A nanobody at this site has to handle two kinds of chemistry at once. Its target, a bacterial response regulatory domain-containing protein, offers hydrophobic side chains and a strand's backbone between helices dotted with charges. Covering the greasy parts means also accommodating the polar groups around them.

Target sequence: MNIWIVEDDAGYRRNLRMSLELEDGIAVGRVFPSCVEFFEALGEETPPDVVLMDLGLPGMNGIEAIRKLSSETPELKVMVLTVFKEKRNVREAMNAGAAGYLLKESDGPEIIKALQEVFAGVSD

Starting nanobody: QVQLVESGGGLVQAGGSLRLSCTASGRTSDIIVMAWFRQAPGKERDRVSAISEDGSSTWYHDSVKGRFTISRDNAKNTVYLQMNSLKPEDTAVYYCAAIDLSSGLYISGYDYWGQGTQVTVSS

Predicted structure:
């Protein structure tokens, strides 16, 4: 499973990458501090299997990014990983096409399990 | 805790129309999104359309925009998919699915699924 990460916090991004790369079958191909850089790379490279996307990114609204991906790259699965706990954010992200939604307080095993479930398409 | 029952599938000629229904029962108060998925033989299940619990937000896959309309009737706990200008590539089993927040904010997919209803579009 090839993963891209979109997260503006360099420390969290680095720690998340390290945690994910310890898991057999997961590779973090790219990390981006913003949606701008992410979309530039997406237009020029083979898409990942899953993107971990924070909603609290500078610039483009994260919900707008999810809607754009759902329209233009529907096979790419978006897992939201964010600090936002409000029901309206979860509703709008999932309605826009996110495949999953997690809080950053989740531990590494929870994030890995969610990624495996989203990638496999098993939500039963 | 939530049961979803689809109806309205069938055999139709290309260019025809069908209306799918999905009725939710049980503890429906924490449902935030309902969606239609479809799965053709040998393919992955794809999301076709989605609607928020209050009807304020809708989503459509590009392949169905302008042809399919999702709507809901909250009095009946029912979501509809009006499918117009049907094409042979729309042939699939259509599933209703729902996201429920009663178990917290860990979401790795849809929590509840119907049994599916077959739609067959003949050329």
């Amino acid at each position: 499973m090839n993963i891209w990460i979109v997260e503006d916090d360099a420390g969290y991004r680095r720690n998340l990458r390290m945690s994910l790369e310890l898991e057999d079958g997961i590779a973090v191909g790219r990390v981006f501090p913003s949606c701008v850089e992410f979309f530039e790379a997406l237009g020029e490279e083979t898409p990942p299997d899953v993107v971990l996307m924070d909603l609290g990114l500078p610039g483009m609204n994260g919900i707008e990014a999810i809607r754009k991906l759902s329209s233009e790259t529907p096979e790419l699965k978006v897992m939201v990983l964010t600090v936002f706990k409000e029901k309206r954010n979860v509703r709008e992200a999932m309605n826009a096409g996110a495949a999953g939604y997690l809080l950053k307080e989740s531990d590494g095993p929870e994030i890995i399990k969610a990624l495996q479930e989203v990638f496999a398409g098993v939500s039963d | 805790q939530v049961q979803l029952v689809e109806s309205g599938g069938g055999l139709v000629q290309a260019g025809g129309s069908l209306r799918l229904s999905c009725t939710a029962s049980g503890r429906t108060s924490d449902i935030i999104v309902m969606a239609w998925f479809r799965q053709a033989p040998g393919k992955e299940r794809d999301r076709v359309s989605a609607i928020s619990e209050d009807g304020s937000s809708t989503w459509y896959h590009d392949s169905v925009k302008g042809r399919f309309t999702i709507s809901r009737d909250n009095a009946k706990n029912t979501v509809y998919l009006q499918m117009n200008s049907l094409k042979p590539e729309d042939t699939a089993v259509y599933y209703c699915a729902a996201i429920d927040l009663s178990s917290g904010l860990y979401i790795s997919g849809y929590d509840y699924w119907g049994q599916g209803t077959q739609v067959t579009v003949s050329s």

All structures and effects of sequence changes here are inferred from computation, not measured. Numbering is sequential along each chain, without an antibody scheme, and residues belong to the binder unless marked as the target's.

At the start, the CDR1 and CDR2 loops meet the helix carrying target K87, R91 and N95, while CDR3 runs along the backbone of target A99 and Y101. Each variant is compared with the parent sequence, the best design so far, and only improvements carry forward.

## Variant 1: E53Y and G109M

With E53Y in CDR2 and G109M in CDR3, predicted affinity falls sharply, and no reliable pose emerges. In the parent, E53 forms a salt bridge with target R91, and G109 makes a backbone hydrogen bond to target A99. Losing the charge or crowding that backbone could be responsible.

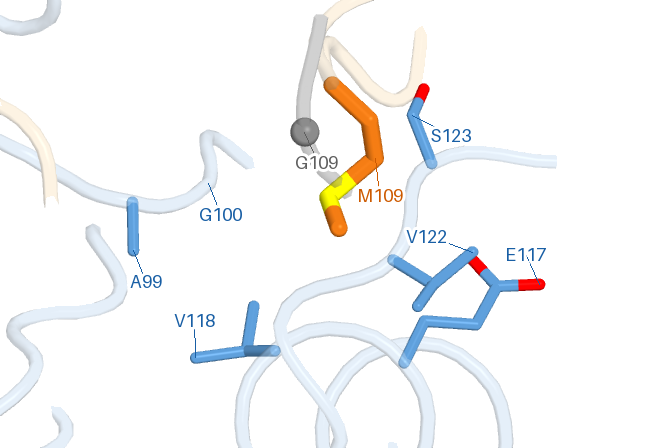
G109M near target A99, G100 and V118, with the old side chain gray, the new one orange and target residues blue. Dashes in these pictures mark polar contacts in a single prediction; the text goes by what most predictions agree on, which may be fewer bonds.

## Variant 2: G109N and Y110F

The CDR3 pair G109N and Y110F is predicted to bind worse, in an uncertain position. Y110 only grazes target M94 and S123, so suspicion leans toward the side chain added at 109, though neither replacement is tested alone.

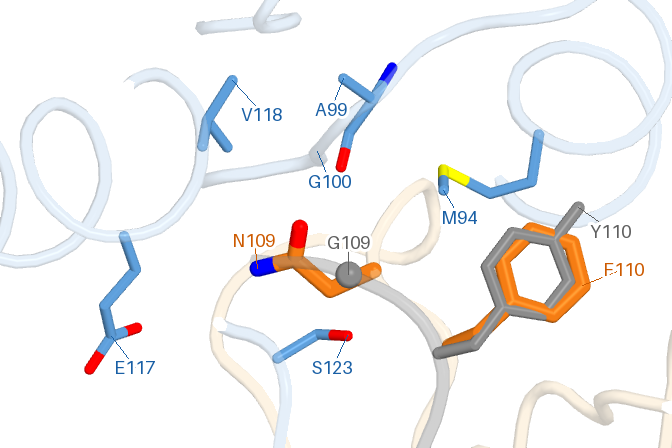
G109N and Y110F, laid onto the parent's pose, near target M94, A99 and S123.

## Variant 3: A50V and I51G

Together, A50V and I51G in CDR2 are predicted to destabilize the complex greatly, leaving no trustworthy pose. Both original residues merely brush target N95, so the contacts do not explain the loss.

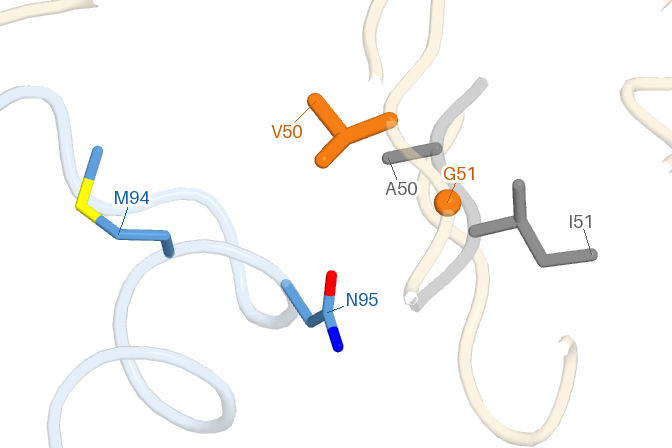
A50V and I51G beside target M94 and N95.

## Variant 4: Y106L and G109N

A nanobody carrying Y106L and G109N is expected to be a much weaker binder, and its placement is unclear. In the parent's CDR3, Y106 rests on target L102 and A114 and hydrogen-bonds to target E117 and the A114 backbone. Leucine's side chain cannot make those bonds, which may compound any cost of replacing G109.

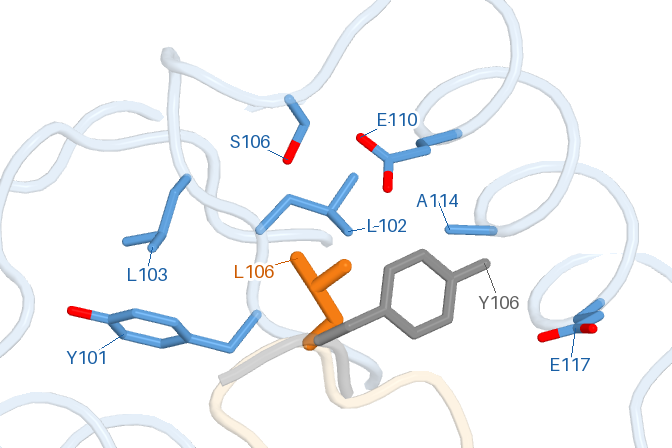
Y106L among target L102, A114 and E117.

## Variant 5: I51T and L101F

Combining I51T with L101F in CDR3 is predicted to be neutral, so the parent stays. Phenylalanine keeps leucine's contact with target K87 and adds target V90, while position 51 remains marginal. W59 loses its hydrogen bond to the target A96 backbone, perhaps offsetting the extra packing.

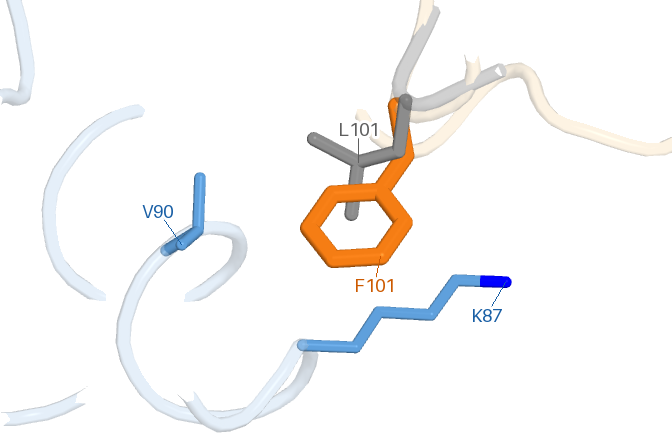
L101F beside target K87 and V90.

## Variant 6: L101R and S108L

Predicted affinity falls with L101R and S108L in CDR3, and the pose is unreliable. Arginine may be repelled by target K87, and leucine cannot keep serine's hydrogen bond to target E117. Their contributions cannot be separated here.

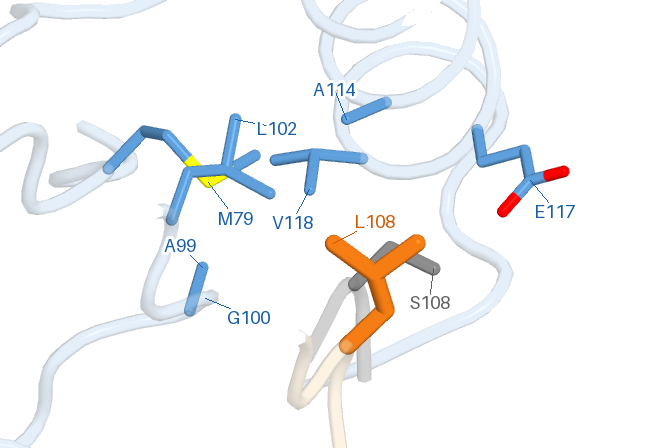
S108L near target L102, A114 and E117.

## Variant 7: L105F and I107S

The CDR3 replacements L105F and I107S are predicted to be strongly deleterious, with no dependable pose. Originally, L105 lies against target K85 and L103, and I107 against target M94 and Y101. Serine probably gives up hydrophobic packing, and phenylalanine may be too bulky.

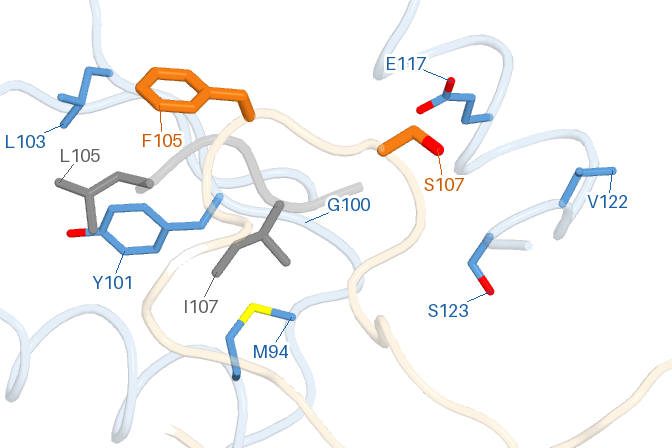
L105F and I107S, overlaid on the parent's pose, near target M94, Y101 and L103.

## Variant 8: I32E and S108D

With I32E in CDR1 and S108D, the nanobody is predicted to bind far worse and cannot be placed with confidence. I32 normally nestles against target K87, V90 and R91, where a partly buried charge could be costly. Aspartate at 108 would also face the negative charge of target E117.

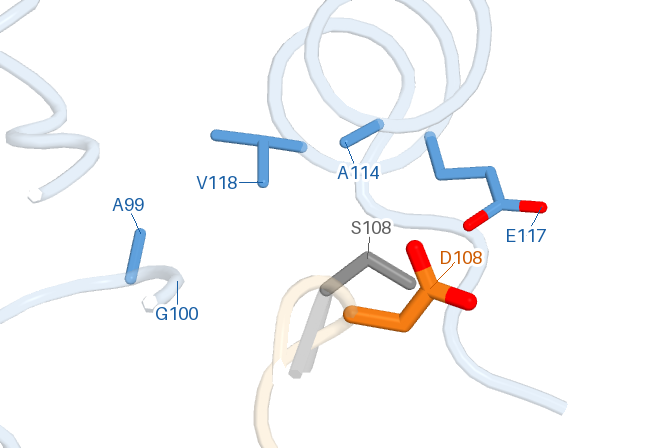
S108D, laid onto the parent's pose, near target A114 and E117.

## Variant 9: I51W and L105I

Predicted affinity rises sharply with I51W and L105I, and this becomes the parent sequence. Isoleucine keeps leucine's contacts with target K85 and L103 and adds target V90 and Y101, suggesting that its branching fits this patch better.

W51 still hardly touches target N95, but its neighbours shift. S52 gains a hydrogen bond to target N95, E53 a salt bridge with target K87, and D54 packing against target R91, while T58 loses a backbone hydrogen bond to target R67. Tryptophan may reshape CDR2, though the credit belongs to the pair.

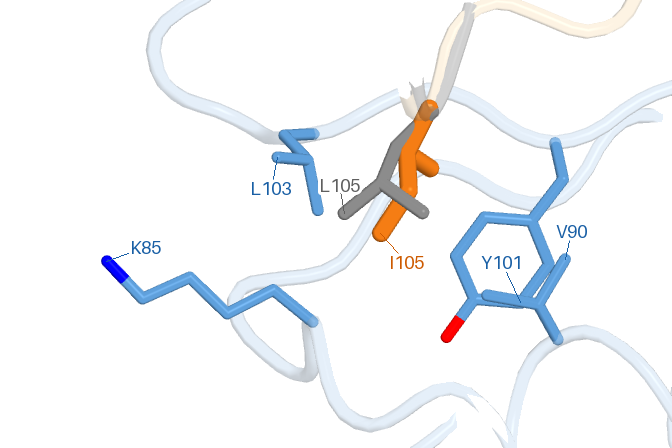
L105I among target K85, V90, Y101 and L103.

## Variant 10: I105L and Y106L

The variant with I105L and Y106L is expected to be a weaker binder. Position 105 loses target Y101 and L103. Position 106 keeps target L102 but drops the packing and hydrogen bonds that this parent's tyrosine makes with target E110 and A114. CDR2's new bonds to target N95 and K87 also vanish, suggesting a looser fit across both loops.

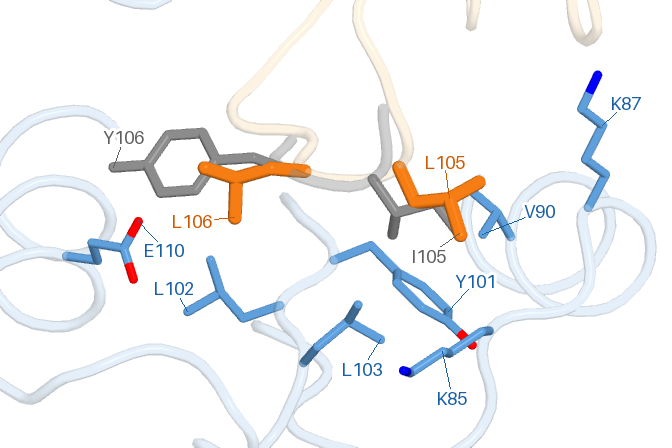
I105L and Y106L near target V90, Y101, L102 and L103.

## Variant 11: E53G and L101R

Introducing E53G and L101R is predicted to destabilize the complex severely, and no convincing pose remains. E53's salt bridges to target K87 and R91 are removed, while a positive charge replaces the leucine touching target K87. Both changes plausibly suit this basic patch poorly.

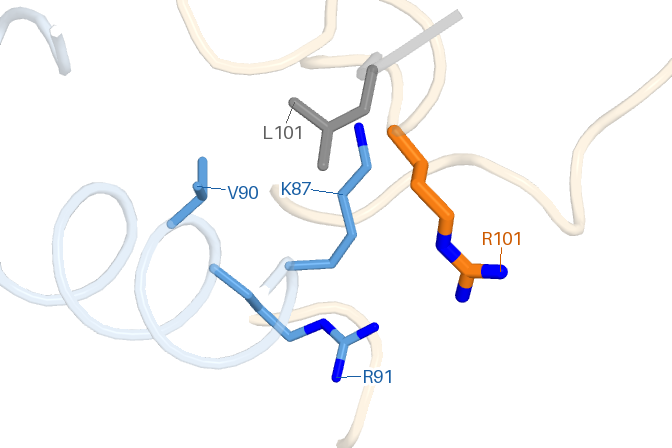
L101R beside target K87, V90 and R91.

## Variant 12: S52G and S57G

With S52G and S57G in CDR2, predicted affinity falls steeply and the pose becomes doubtful. S52 leans on target R91 and hydrogen-bonds to target N95, which S57 scarcely reaches. Two glycines remove those side chains and may make the loop too flexible.

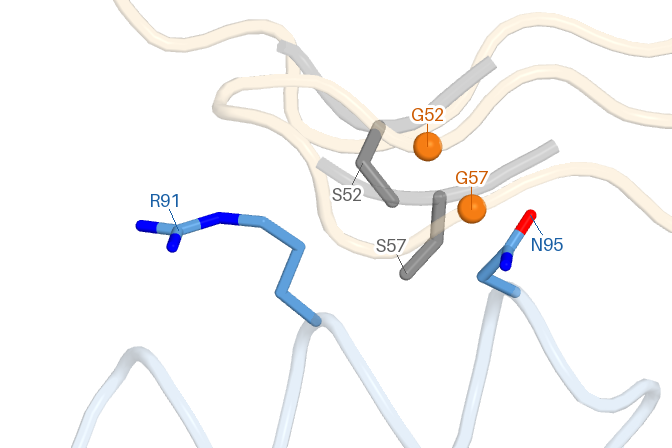
S52G and S57G near target R91 and N95.

## Variant 13: D54H and S57G

The pairing of D54H with S57G is predicted to bind much worse, without a reliable pose. Histidine, usually uncharged, is probably a poor substitute for D54's salt bridge to target R91, although the glycine could also contribute.

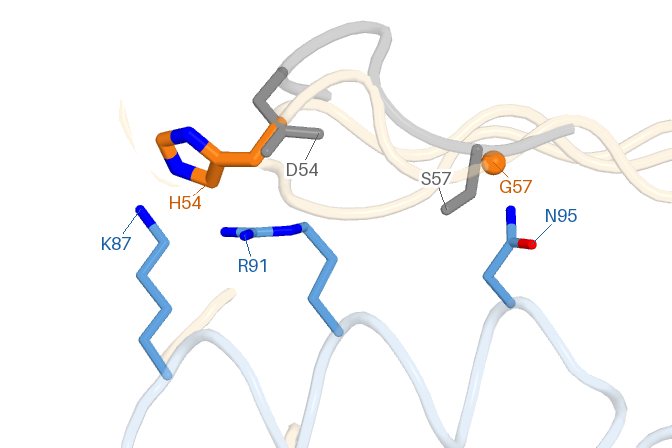
D54H and S57G, overlaid on the parent's pose, near target K87, R91 and N95.

## Variant 14: S52G and S57E

S52G and S57E together are predicted to be highly deleterious. E57 gains a salt bridge with target R91 but sits near the like charge of target E92. G52 nearly loses touch with target R91 and N95, and V33, D54 and W59 each shed packing on that helix. The new bridge apparently cannot compensate.

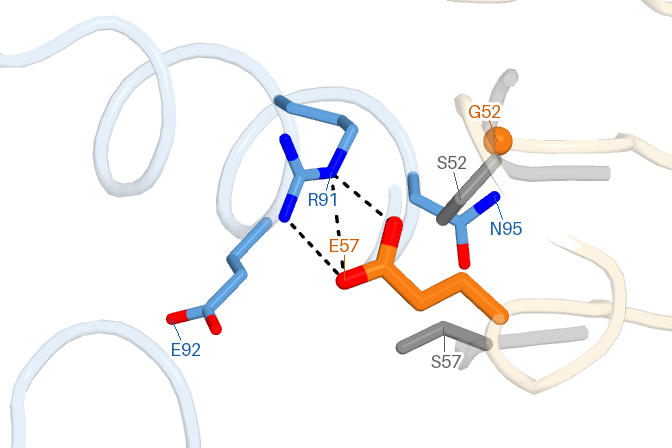
S52G and S57E beside target R91, E92 and N95.

## Variant 15: Y106N and S108L

Y106N and S108L together are predicted to stabilize the complex, and both enter the parent sequence. N106 still touches target L102, trading tyrosine's contacts with target E110 and A114 for hydrogen bonds to target S106 and the target L103 backbone. L108 gives up serine's hydrogen bond but keeps packing against target A114 and E117.

New polar bonds and a larger hydrophobic side chain may outweigh the losses, which include I107's packing against target G100 and Y101. Variant 6 also carries S108L, so its result may reflect L101R or the different parent.

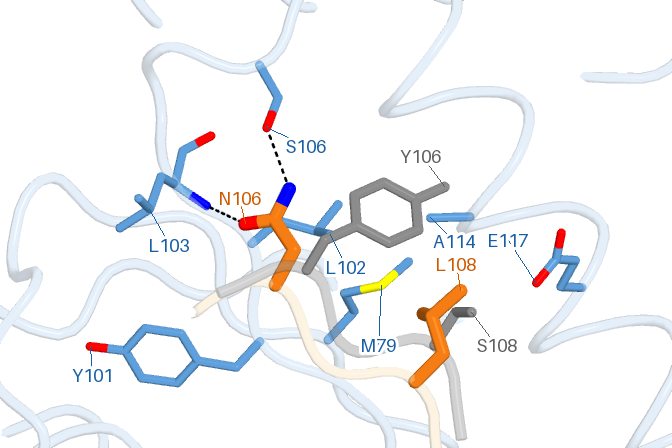
Y106N and S108L among target L102, L103, S106, A114 and E117.

## Variant 16: W51I and S52G

With W51I and S52G, the nanobody is expected to be a far weaker binder. Position 51 stays peripheral, but glycine loses serine's hydrogen bonds to target E92 and N95, and both it and D54 stop packing against target R91. Every variant containing S52G fares badly, which implicates this serine without isolating it.

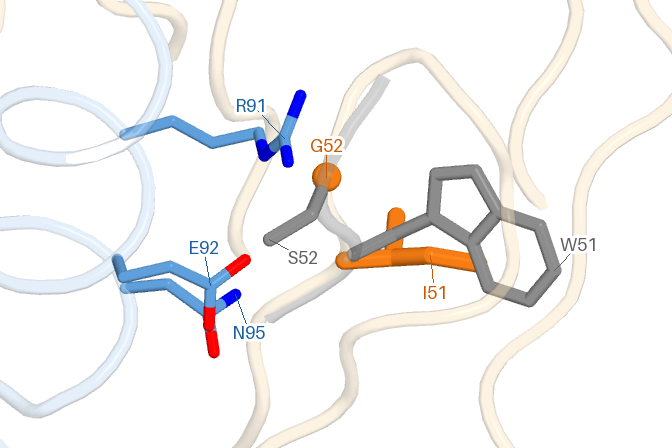
W51I and S52G near target R91, E92 and N95.

## Variant 17: I105T and L108S

Predicted affinity falls with I105T and L108S. Threonine exchanges contact with target V90 for target K85. Serine regains its hydrogen bond to target E117, yet G109 loses its backbone bond to target A99. Hydrophobic side chains here may help keep CDR3 seated.

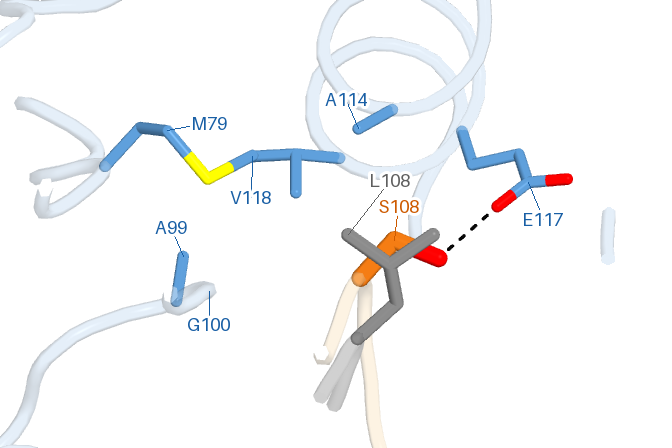
L108S near target A99, A114 and E117.

## Variant 18: S57M and L108G

The combination of S57M and L108G is predicted to bind far worse. Methionine swaps this parent's hydrogen bond to target E92 for packing on target R91, E92 and N95, while glycine gives up leucine's packing on target A114 and E117. CDR2 also loses bonds to target N95 and K87, along with W59's packing on target A96, so either loop could be responsible.

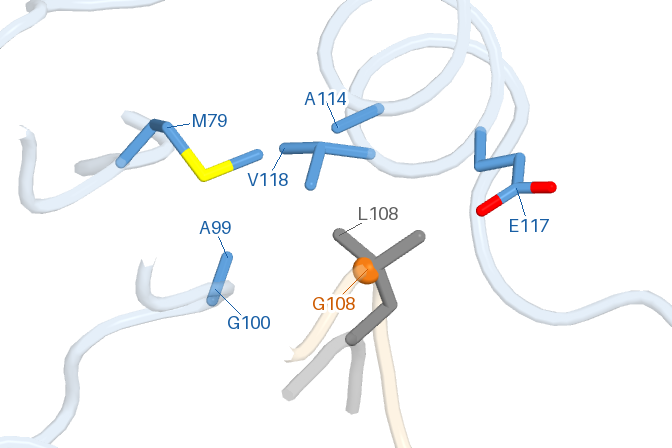
L108G near target A114, E117 and V118.

## The best design and what this target favors

The best design is variant 15, which carries I51W, L105I, Y106N and S108L. It is predicted to bind far better than the start, with a confidently modelled interface.

Final sequence: QVQLVESGGGLVQAGGSLRLSCTASGRTSDIIVMAWFRQAPGKERDRVSAWSEDGSSTWYHDSVKGRFTISRDNAKNTVYLQMNSLKPEDTAVYYCAAIDLSSGINILGYDYWGQGTQVTVSS

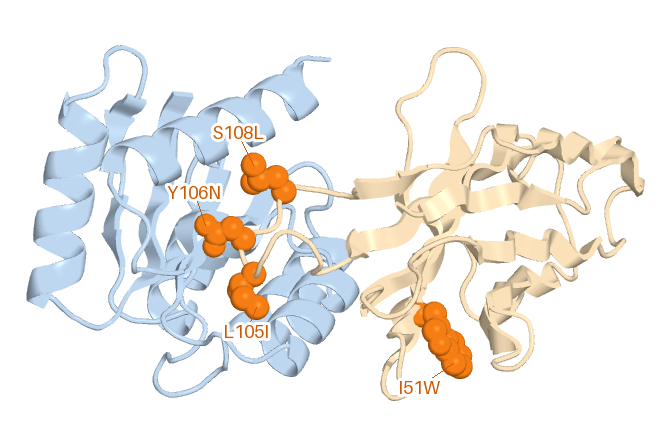
The whole final complex, with the target pale blue, the binder pale orange and side chains that differ from the start as orange spheres.

Since replacements always come in pairs, preferences at single positions remain inferences. Along the target's charged helix, the predictions favor acidic E53 and D54 facing the basic patch of target K87 and R91, with small hydroxyl side chains at 52, 56 and 57 bonding around target E92 and N95. Hydrophobic I32, V33, W59 and L101 supply the surrounding packing, and W51 may help indirectly.

In CDR3, they favor branched hydrophobic side chains: I105 against target V90, Y101 and L103, I107 against target M94, and L108 against target A114 and E117. Asparagine at 106 adds polar bonds, while I107 and G109 pair with the target's backbone.

The predictions argue against removing CDR2's acids, introducing glycines into that loop, or placing like charges beside target K87, E92 or E117. They also favor keeping hydrophobic bulk at 107 and 108 and leaving 109 as glycine.